Mutating a minibinder against the nucleotidase NT5C

The target was the deoxypyrimidine-specific 5' nucleotidase type C protein (NT5C) from Streptomycetaceae, or possibly one domain of it. The site combined a helix bearing neighboring arginines, a phenylalanine and small alanines with an acidic loop and a loop of mixed polar and hydrophobic character.

Target sequence: MTVVPLDPASPASHAVGIDFDQTLVAHDDGWQDGLIYGKPVPGAIESLHALKKVRSVFIMTARPRRFHAAVAGWLREHSGLETLVDEDPERAYWQGDCLLVTNKKLGAAVYIDDRAIRFTGDWTATLTQARHAIGLPATTAATTAGRPARTTPADLARHFPDRC

The starting design, a minibinder of 90 residues: QPASPYVSKPSRSNPKVYREFLKENRRYDKKYRKLKKKYQKALRKVNKSKLSKGKKKRKARRLLRAHFRATSRLDRRFLRILLRLFRRAA

Co-folded model of the target and the binder:
């Protein structure tokens, strides 16, 4: 897979998506009944302002929607920026001067997320990274990698490939 | 500076207020499940109807938007409860 530069005319090029928990706010103790208990991650608020100078910004969060207003309030308090909660269930893009809190991965030029793996087109390397991130040993993948995939002539016949 | 109900109040430092918060979470979940069941039932009726695919899609979008509005009203009520509870904890 080849990485293609984002078209400047695309609606996605107008926005940056940023995760909330463990990206903008410290979340070391995990889910605590929906409370926002952490301080801003060092540098997060300054970076949020810097990004807003050059792009629209939305906050994508896995928190249930009933807590999105609390996320917006936290953002207003710590950043001073006007913040909206997404009220359009079919929204695909965000372009505006306010921050937008949403549960969707809207189109964006880039996503900032503490759990992301940057995909460079190499699924073998990406799978290894993903397995490591979830606590699986690399040796499990290595022990299965030495076996060639085998397709017999009978298997091909059953699939009825296009043989015009 | 007013105490923020969202971020700066350790509601756990007031066990009575925190217990009320947990109770309101459960009440919210019960109401949300009722709205979800209502939405799912209405959607099944559209899917079983004799309408064209295009008309089914339009009705499904209308149902989704109505469901989103109903759950948004519930979310705003929850926020007002949260603000009241955390002001008491201040």
């Amino acid at each position: 897979m080849t990485v293609v530069p984002l078209d400047p005319a695309s609606p996605a090029s107008h926005a940056v998506g940023i995760d909330f928990d463990q990206t903008l706010v410290a979340h070391d103790d995990g889910w605590q009944d929906g409370l926002i208990y952490g301080k801003p991650v060092p540098g997060a608020i300054e970076s949020l302002h810097a990004l807003k100078k050059v792009r629209s910004v939305f906050i994508m969060t896995a928190r249930p929607r009933r807590f999105h207003a609390a996320v917006a309030g936290w953002l207003r308090e710590h950043s001073g920026l006007e913040t909206l909660v997404d009220e359009d269930p079919e929204r695909a893009y965000w372009q505006g001067d306010c921050l937008l809190v949403t549960n969707k991965k809207l189109g964006a030029a880039v996503y900032i997320d503490d759990r992301a793996i940057r995909f460079t087109g190499d699924w073998t390397a990406t799978l290894t990274q993903a397995r490591h991130a979830i606590g699986l040993p690399a040796t499990t993948a290595a022990t299965t990698a030495g076996r060639p995939a085998r397709t017999t002539p009978a298997d091909l016949a059953r699939h009825f490939p296009d043989r015009c | 500076q007013p105490a923020s109900p969202y971020v700066s109040k350790p509601s756990r430092s007031n066990p009575k207020v925190y217990r009320e918060f947990l109770k309101e979470n459960r009440r919210y979940d019960k109401k949300y499940r009722k709205l979800k069941k209502k939405y799912q039932k209405a959607l099944r009726k559209v899917n079983k109807s004799k309408l064209s695919k295009g008309k089914k899609k339009r009705k499904a979008r209308r149902l989704l938007r109505a469901h989103f509005r109903a759950t948004s009203r519930l979310d705003r009520r929850f926020l007002r409860i949260l603000l009241r509870l955390f002001r008491r904890a201040a």

All structures and effects on binding described here were predicted by computation, and none was measured.

In the starting model, the binder's first helix lay by the mixed loop at target Gln32 and Ile36. Its second helix met target Asp33 and Leu35 in that loop and continued to target Arg66. Its third helix ran from the target's acidic loop, Glu87 to Glu90, across target Arg65, Arg66, Phe67 and Ala69.

The first mutant, F86N, ranked about the same as the starting design and was not kept. Binder Phe86, near the end of the third helix, had rested against target Leu35. The asparagine made no lasting contact, while binder Arg12 picked up an interaction with that leucine. The ring therefore seemed dispensable, perhaps because other side chains could cover the same surface.

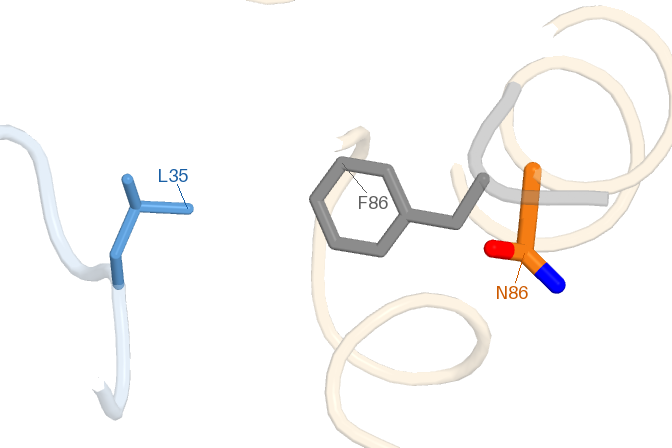
F86N beside target Leu35, with the old side chain in gray, the new one in orange and the target residue in blue. Here and below, any dashes link polar atoms that lie close in one sampled model; the discussion ignores those that don't recur across predictions.

The double mutant N25L and F68E ranked lower. Binder Asn25, in the second helix, had hydrogen-bonded to target Arg66, and binder Phe68, in the third, had lain against target Arg65, Glu87 and Pro89. The mutant could not be placed reliably on the target. A carboxylate next to an acidic loop was a plausible liability, as was a leucine side chain unable to hydrogen-bond, but the two effects could not be separated.

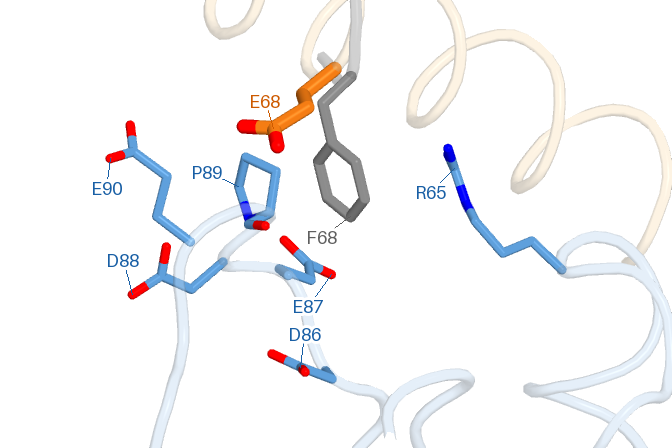
F68E laid onto the earlier design's pose, with target Arg65 and the loop from Asp86 to Glu90.

With F78D, predicted binding was essentially unchanged. Binder Phe78, in the third helix, had packed against target Arg66 and Phe67. The aspartate gave up the phenylalanine but stayed against the arginine and formed a salt bridge to it. Elsewhere, binder Val7 gained a backbone hydrogen bond to target Ile36, while binder Asp29 lost its own bridge to target Arg66 and binder Phe21 came away from target Leu35. It looked like an even trade, and the starting design was retained.

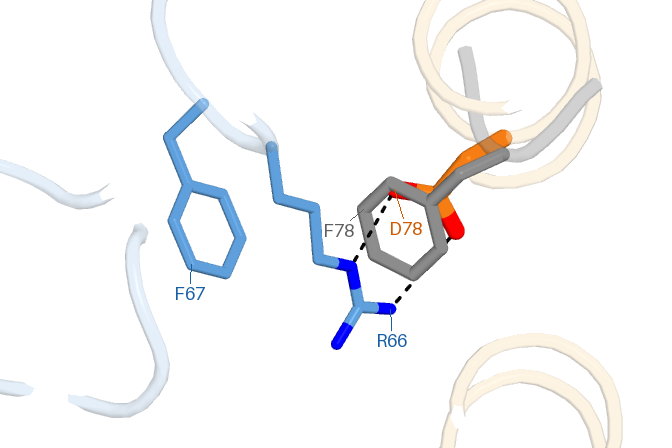
F78D with target Arg66 and Phe67.

F21R was disfavored by the calculation. From the second helix, binder Phe21 had covered target Asp33 and Leu35, and with arginine there the complex had no well-defined arrangement. Although an arginine might in principle pair with the aspartate, its flexible, charged side chain was probably a poor substitute for a flat hydrophobic face against the leucine.

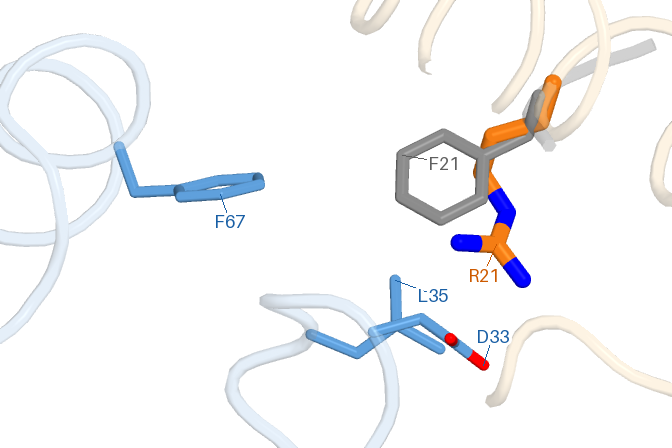
F21R superimposed on the earlier design's pose, near target Asp33, Leu35 and Phe67.

The opposite charge at that position, F21D, also ranked lower and gave no trustworthy model of the complex. Aspartate removed the ring and would have put a negative charge near target Asp33. Since both charges were disfavored, the simplest inference was that binder position 21 needed nonpolar bulk against this loop.

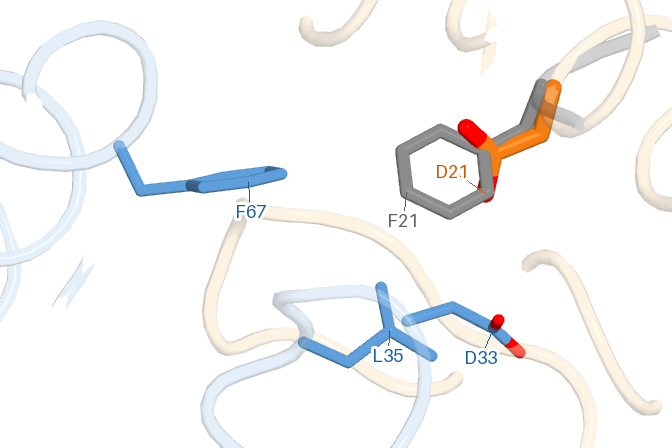
F21D superimposed on the earlier design's pose, near target Asp33, Leu35 and Phe67.

Predicted binding was reduced by Y18N. Binder Tyr18, one turn earlier in the second helix, had made a hydrogen bond to target Asp33. The mutant's placement was too uncertain to read new contacts from it. Asparagine can also donate a hydrogen bond, but it is much shorter than tyrosine and probably could not span the same distance.

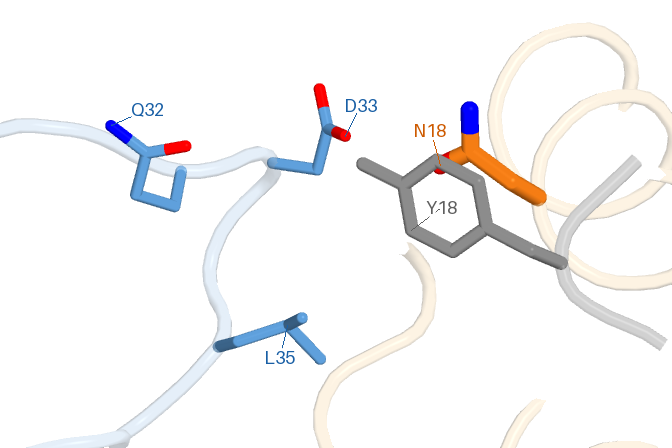
Y18N with target Gln32, Asp33 and Leu35.

F78Q ranked below the starting design. It removed the binder ring that had lain on target Arg66 and Phe67, and no dependable pose emerged. The comparison with F78D was informative, because both mutations replaced the ring with a polar group, yet only aspartate held its rank. A salt bridge to target Arg66 may have compensated for the lost packing in a way that neutral glutamine could not.

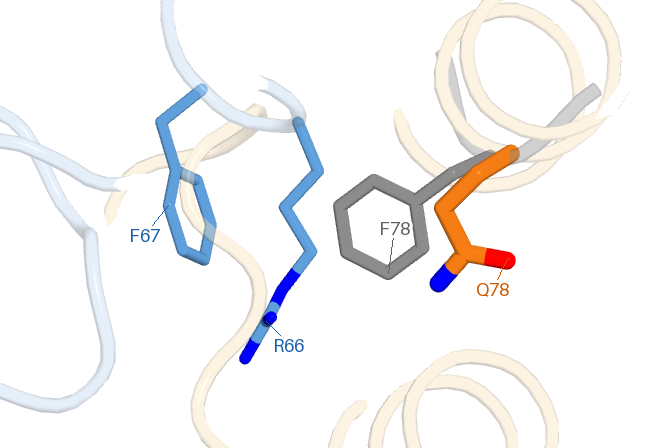
F78Q laid onto the earlier design's pose, beside target Arg66 and Phe67.

L79H ranked far higher and became the best design so far. In the third helix, binder Leu79 had touched target Ala69, whereas the histidine lay across both Ala69 and Ala70. The second helix gained too, as binder Phe21 reached target Phe67 and binder Asn25 added a backbone hydrogen bond with target Arg66. Alanines leave a shallow surface on a helix, and the flat imidazole may have fitted it better than a branched leucine, letting the binder settle more closely. Subsequent mutants carried His79.

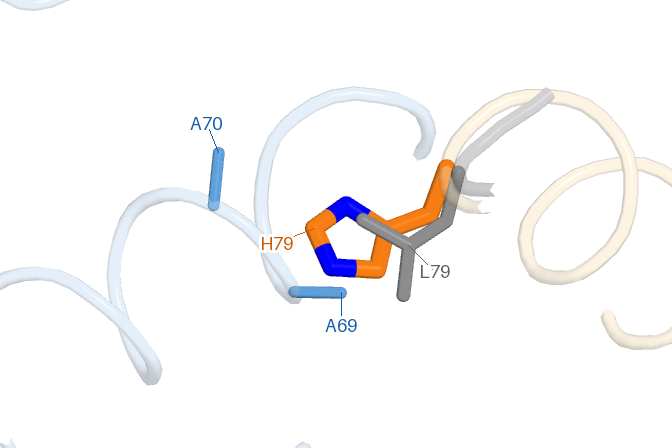
L79H with target Ala69 and Ala70.

On this background, N25T together with R61V greatly reduced predicted binding. Binder Asn25 had been hydrogen-bonded to target Arg66, and binder Arg61, in the third helix, had lain along target Glu90 and formed a salt bridge with it. No convincing complex was obtained for the mutant. Valine cannot make that bridge, threonine has less reach than asparagine, and both are beta-branched residues that tend to sit poorly in helices. Either mutation, or both, could have been responsible.

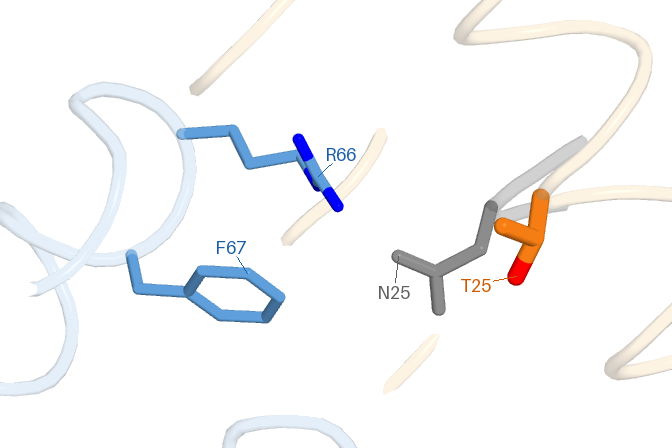
N25T with target Arg66 and Phe67.

The pair S11I and Y32E improved predicted binding. Binder Ser11, in the first helix, had had no stable partner, while the isoleucine packed against target Leu35, a natural hydrophobic match. Nearby, binder Ser8 gained a hydrogen bond to target Gln32 and contact with Leu35, and binder Arg12 settled against target Gln32. Binder Leu22 and Phe86 lost their packing on the same loop. In the second helix, binder Tyr32 had not engaged the target, and the glutamate only grazed target Arg66, though its charge suited that neighbor. The contacts pointed toward the isoleucine, but neither mutation was tested alone. Both joined His79 in the best design so far.

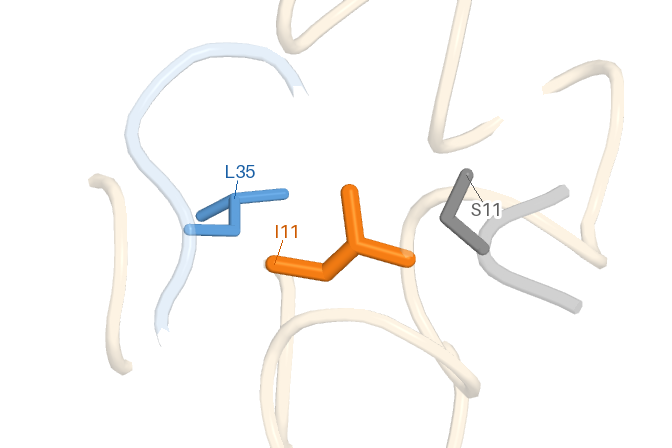
S11I beside target Leu35, with the old binder laid onto the new pose.

D29Q was strongly disfavored by the calculation. Binder Asp29, in the second helix, had formed a salt bridge with target Arg66, which the neutral glutamine hardly reached. More distant contacts also lapsed, including binder Tyr18's packing against target Asp33 and binder Phe68's against target Asp88. The charge pair probably helped hold the binder in register. F78D had lost the same bridge without penalty, but it had offered the arginine another carboxylate.

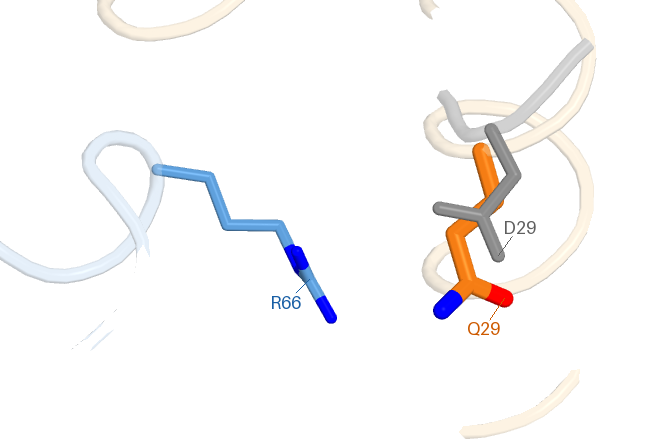
D29Q with target Arg66.

The conservative mutation I11L left the ranking about where it was. Leucine packed against target Leu35 as isoleucine had, suggesting that either aliphatic shape would serve. Binder Glu32 gained a salt bridge to target Arg66 and binder Leu22 returned to target Asp33, while binder Arg12 lost its bridge to that aspartate and binder Ser8 its hydrogen bond to target Gln32. Isoleucine stayed.

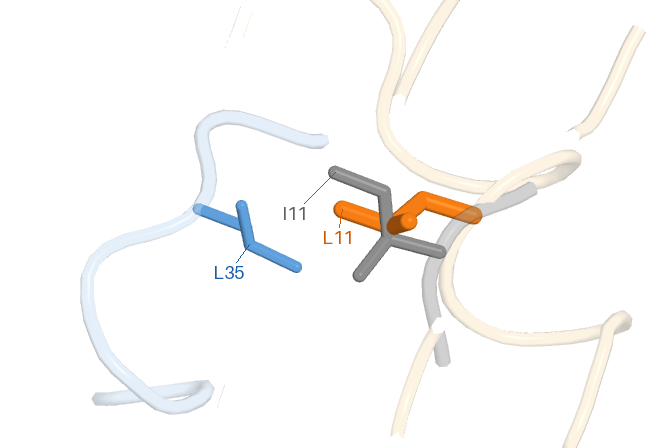
I11L with target Leu35.

Combining L22K with T71E made no appreciable difference to predicted binding. Binder Leu22, in the second helix, had only brushed target Asp33, and the lysine found no steady partner despite the nearby negative charge. In the third helix, binder Thr71's hydrogen bond to target Arg65 became a salt bridge from the glutamate. That arginine already paired with binder Asp75, which may explain why another acid brought no net gain. Neither mutation was carried forward.

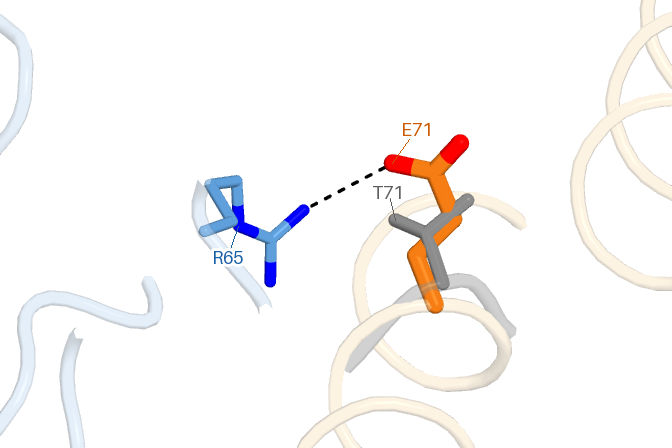
T71E with target Arg65.

A mutant carrying I11L and L22A ranked roughly level with the best design so far and was set aside. The leucine at binder position 11 again covered target Leu35, and the alanine gave up binder Leu22's marginal contact with target Asp33. Binder Ser8 and Arg12 lost their interactions with target Gln32, and Arg12 its bridge to target Asp33. Those contacts, like the large side chain at binder position 22, appeared to matter little.

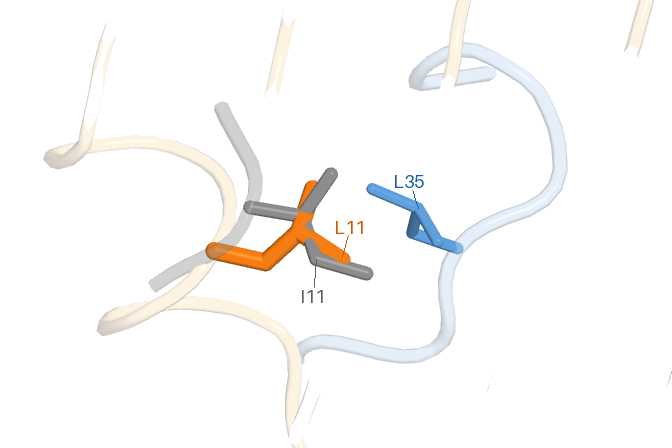
I11L, from the double mutant, beside target Leu35.

L64K with the reversion H79L ranked far lower. Binder Leu64, in the third helix, had contacted target Pro89 and Glu90, and the lysine kept only the proline, forming no salt bridge with the acidic loop. The restored binder Leu79 touched target Ala69 but no longer Ala70. Given the large effect of L79H alone, losing the histidine was the likely main cause, although the lysine may have contributed.

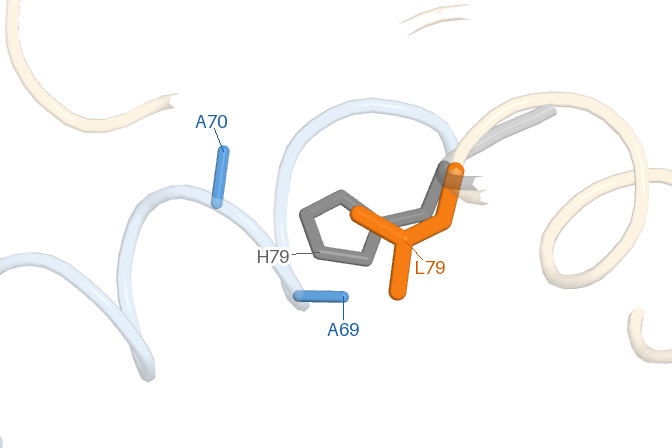
H79L with target Ala69 and Ala70.

The calculation was largely indifferent to K9M. Binder Lys9, in the first helix, had made no persistent contact, whereas the methionine lay against target Tyr37, as binder Val7 now did too. Methionine generally suits an aromatic neighbor, but binder Arg12 exchanged its packing on target Gln32 and Leu35 for a hydrogen bond to Gln32, and binder Ser8 lost its own bond there. The gains and losses may have cancelled, and the lysine was retained.

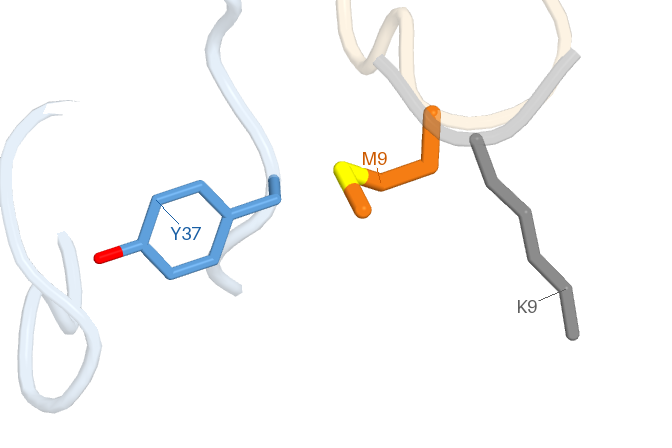
K9M with target Tyr37.

Predicted binding fell sharply with L64M and D75Y. Methionine preserved binder Leu64's contacts with target Pro89 and Glu90. Binder Asp75, in the third helix, had sat against target Arg65 and Arg66 and formed a salt bridge to Arg65. The tyrosine still touched both, but the bridge was gone and the binder shifted, losing contacts from its Ser8, Tyr18 and Phe68. Replacing a small acid with a bulky neutral ring seemed the likelier cause, though it was not tested separately.

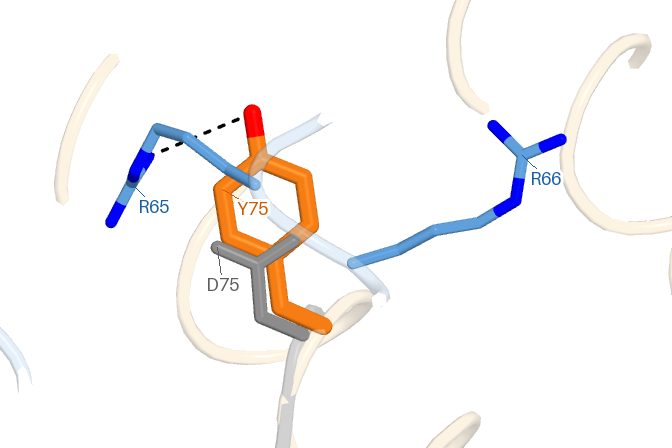
D75Y with target Arg65 and Arg66.

The best design overall carried S11I, Y32E and L79H. It ranked far higher than the starting design, and its interface was predicted with confidence.

Final sequence: QPASPYVSKPIRSNPKVYREFLKENRRYDKKERKLKKKYQKALRKVNKSKLSKGKKKRKARRLLRAHFRATSRLDRRFHRILLRLFRRAA

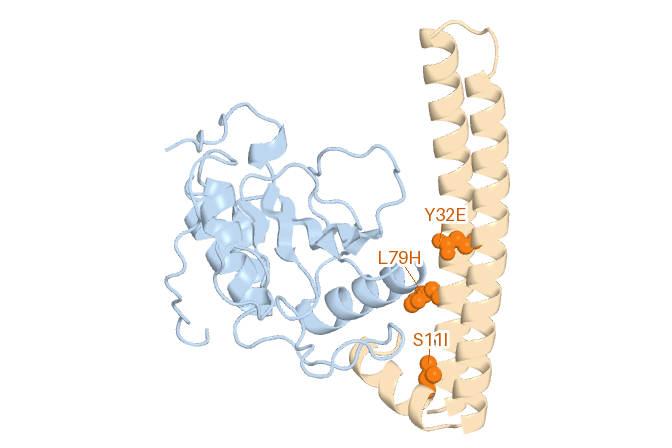
The whole final complex, with the target in pale blue, the binder in pale orange and the side chains that differ from the start as orange spheres.

Taken together, the predictions favored a binder that met the target helix with acids at its arginines and a flat ring at its alanines. The clearest evidence was for binder Asp29 opposite target Arg66 and binder His79 over target Ala69 and Ala70. Binder Asp75 opposite target Arg65 fitted the same pattern, on the weaker evidence of a double mutant. Binder position 78 accepted phenylalanine or aspartate, but glutamine was disfavored.

At target Asp33 and Leu35, the predictions favored the binder's aromatic Tyr18 and Phe21, along with isoleucine or leucine at position 11, tested only in the company of binder Glu32. Binder Arg61, Leu64 and Phe68 along the acidic loop, and Asn25 by target Arg66, seemed worth preserving, although each was changed only in a pair. Binder positions 9, 22, 71 and 86 tolerated the mutations tried. The changes to avoid, on these predictions, were charging binder position 21, shortening Tyr18 to asparagine, returning His79 to leucine, and taking an acidic partner from the target's arginines without supplying another.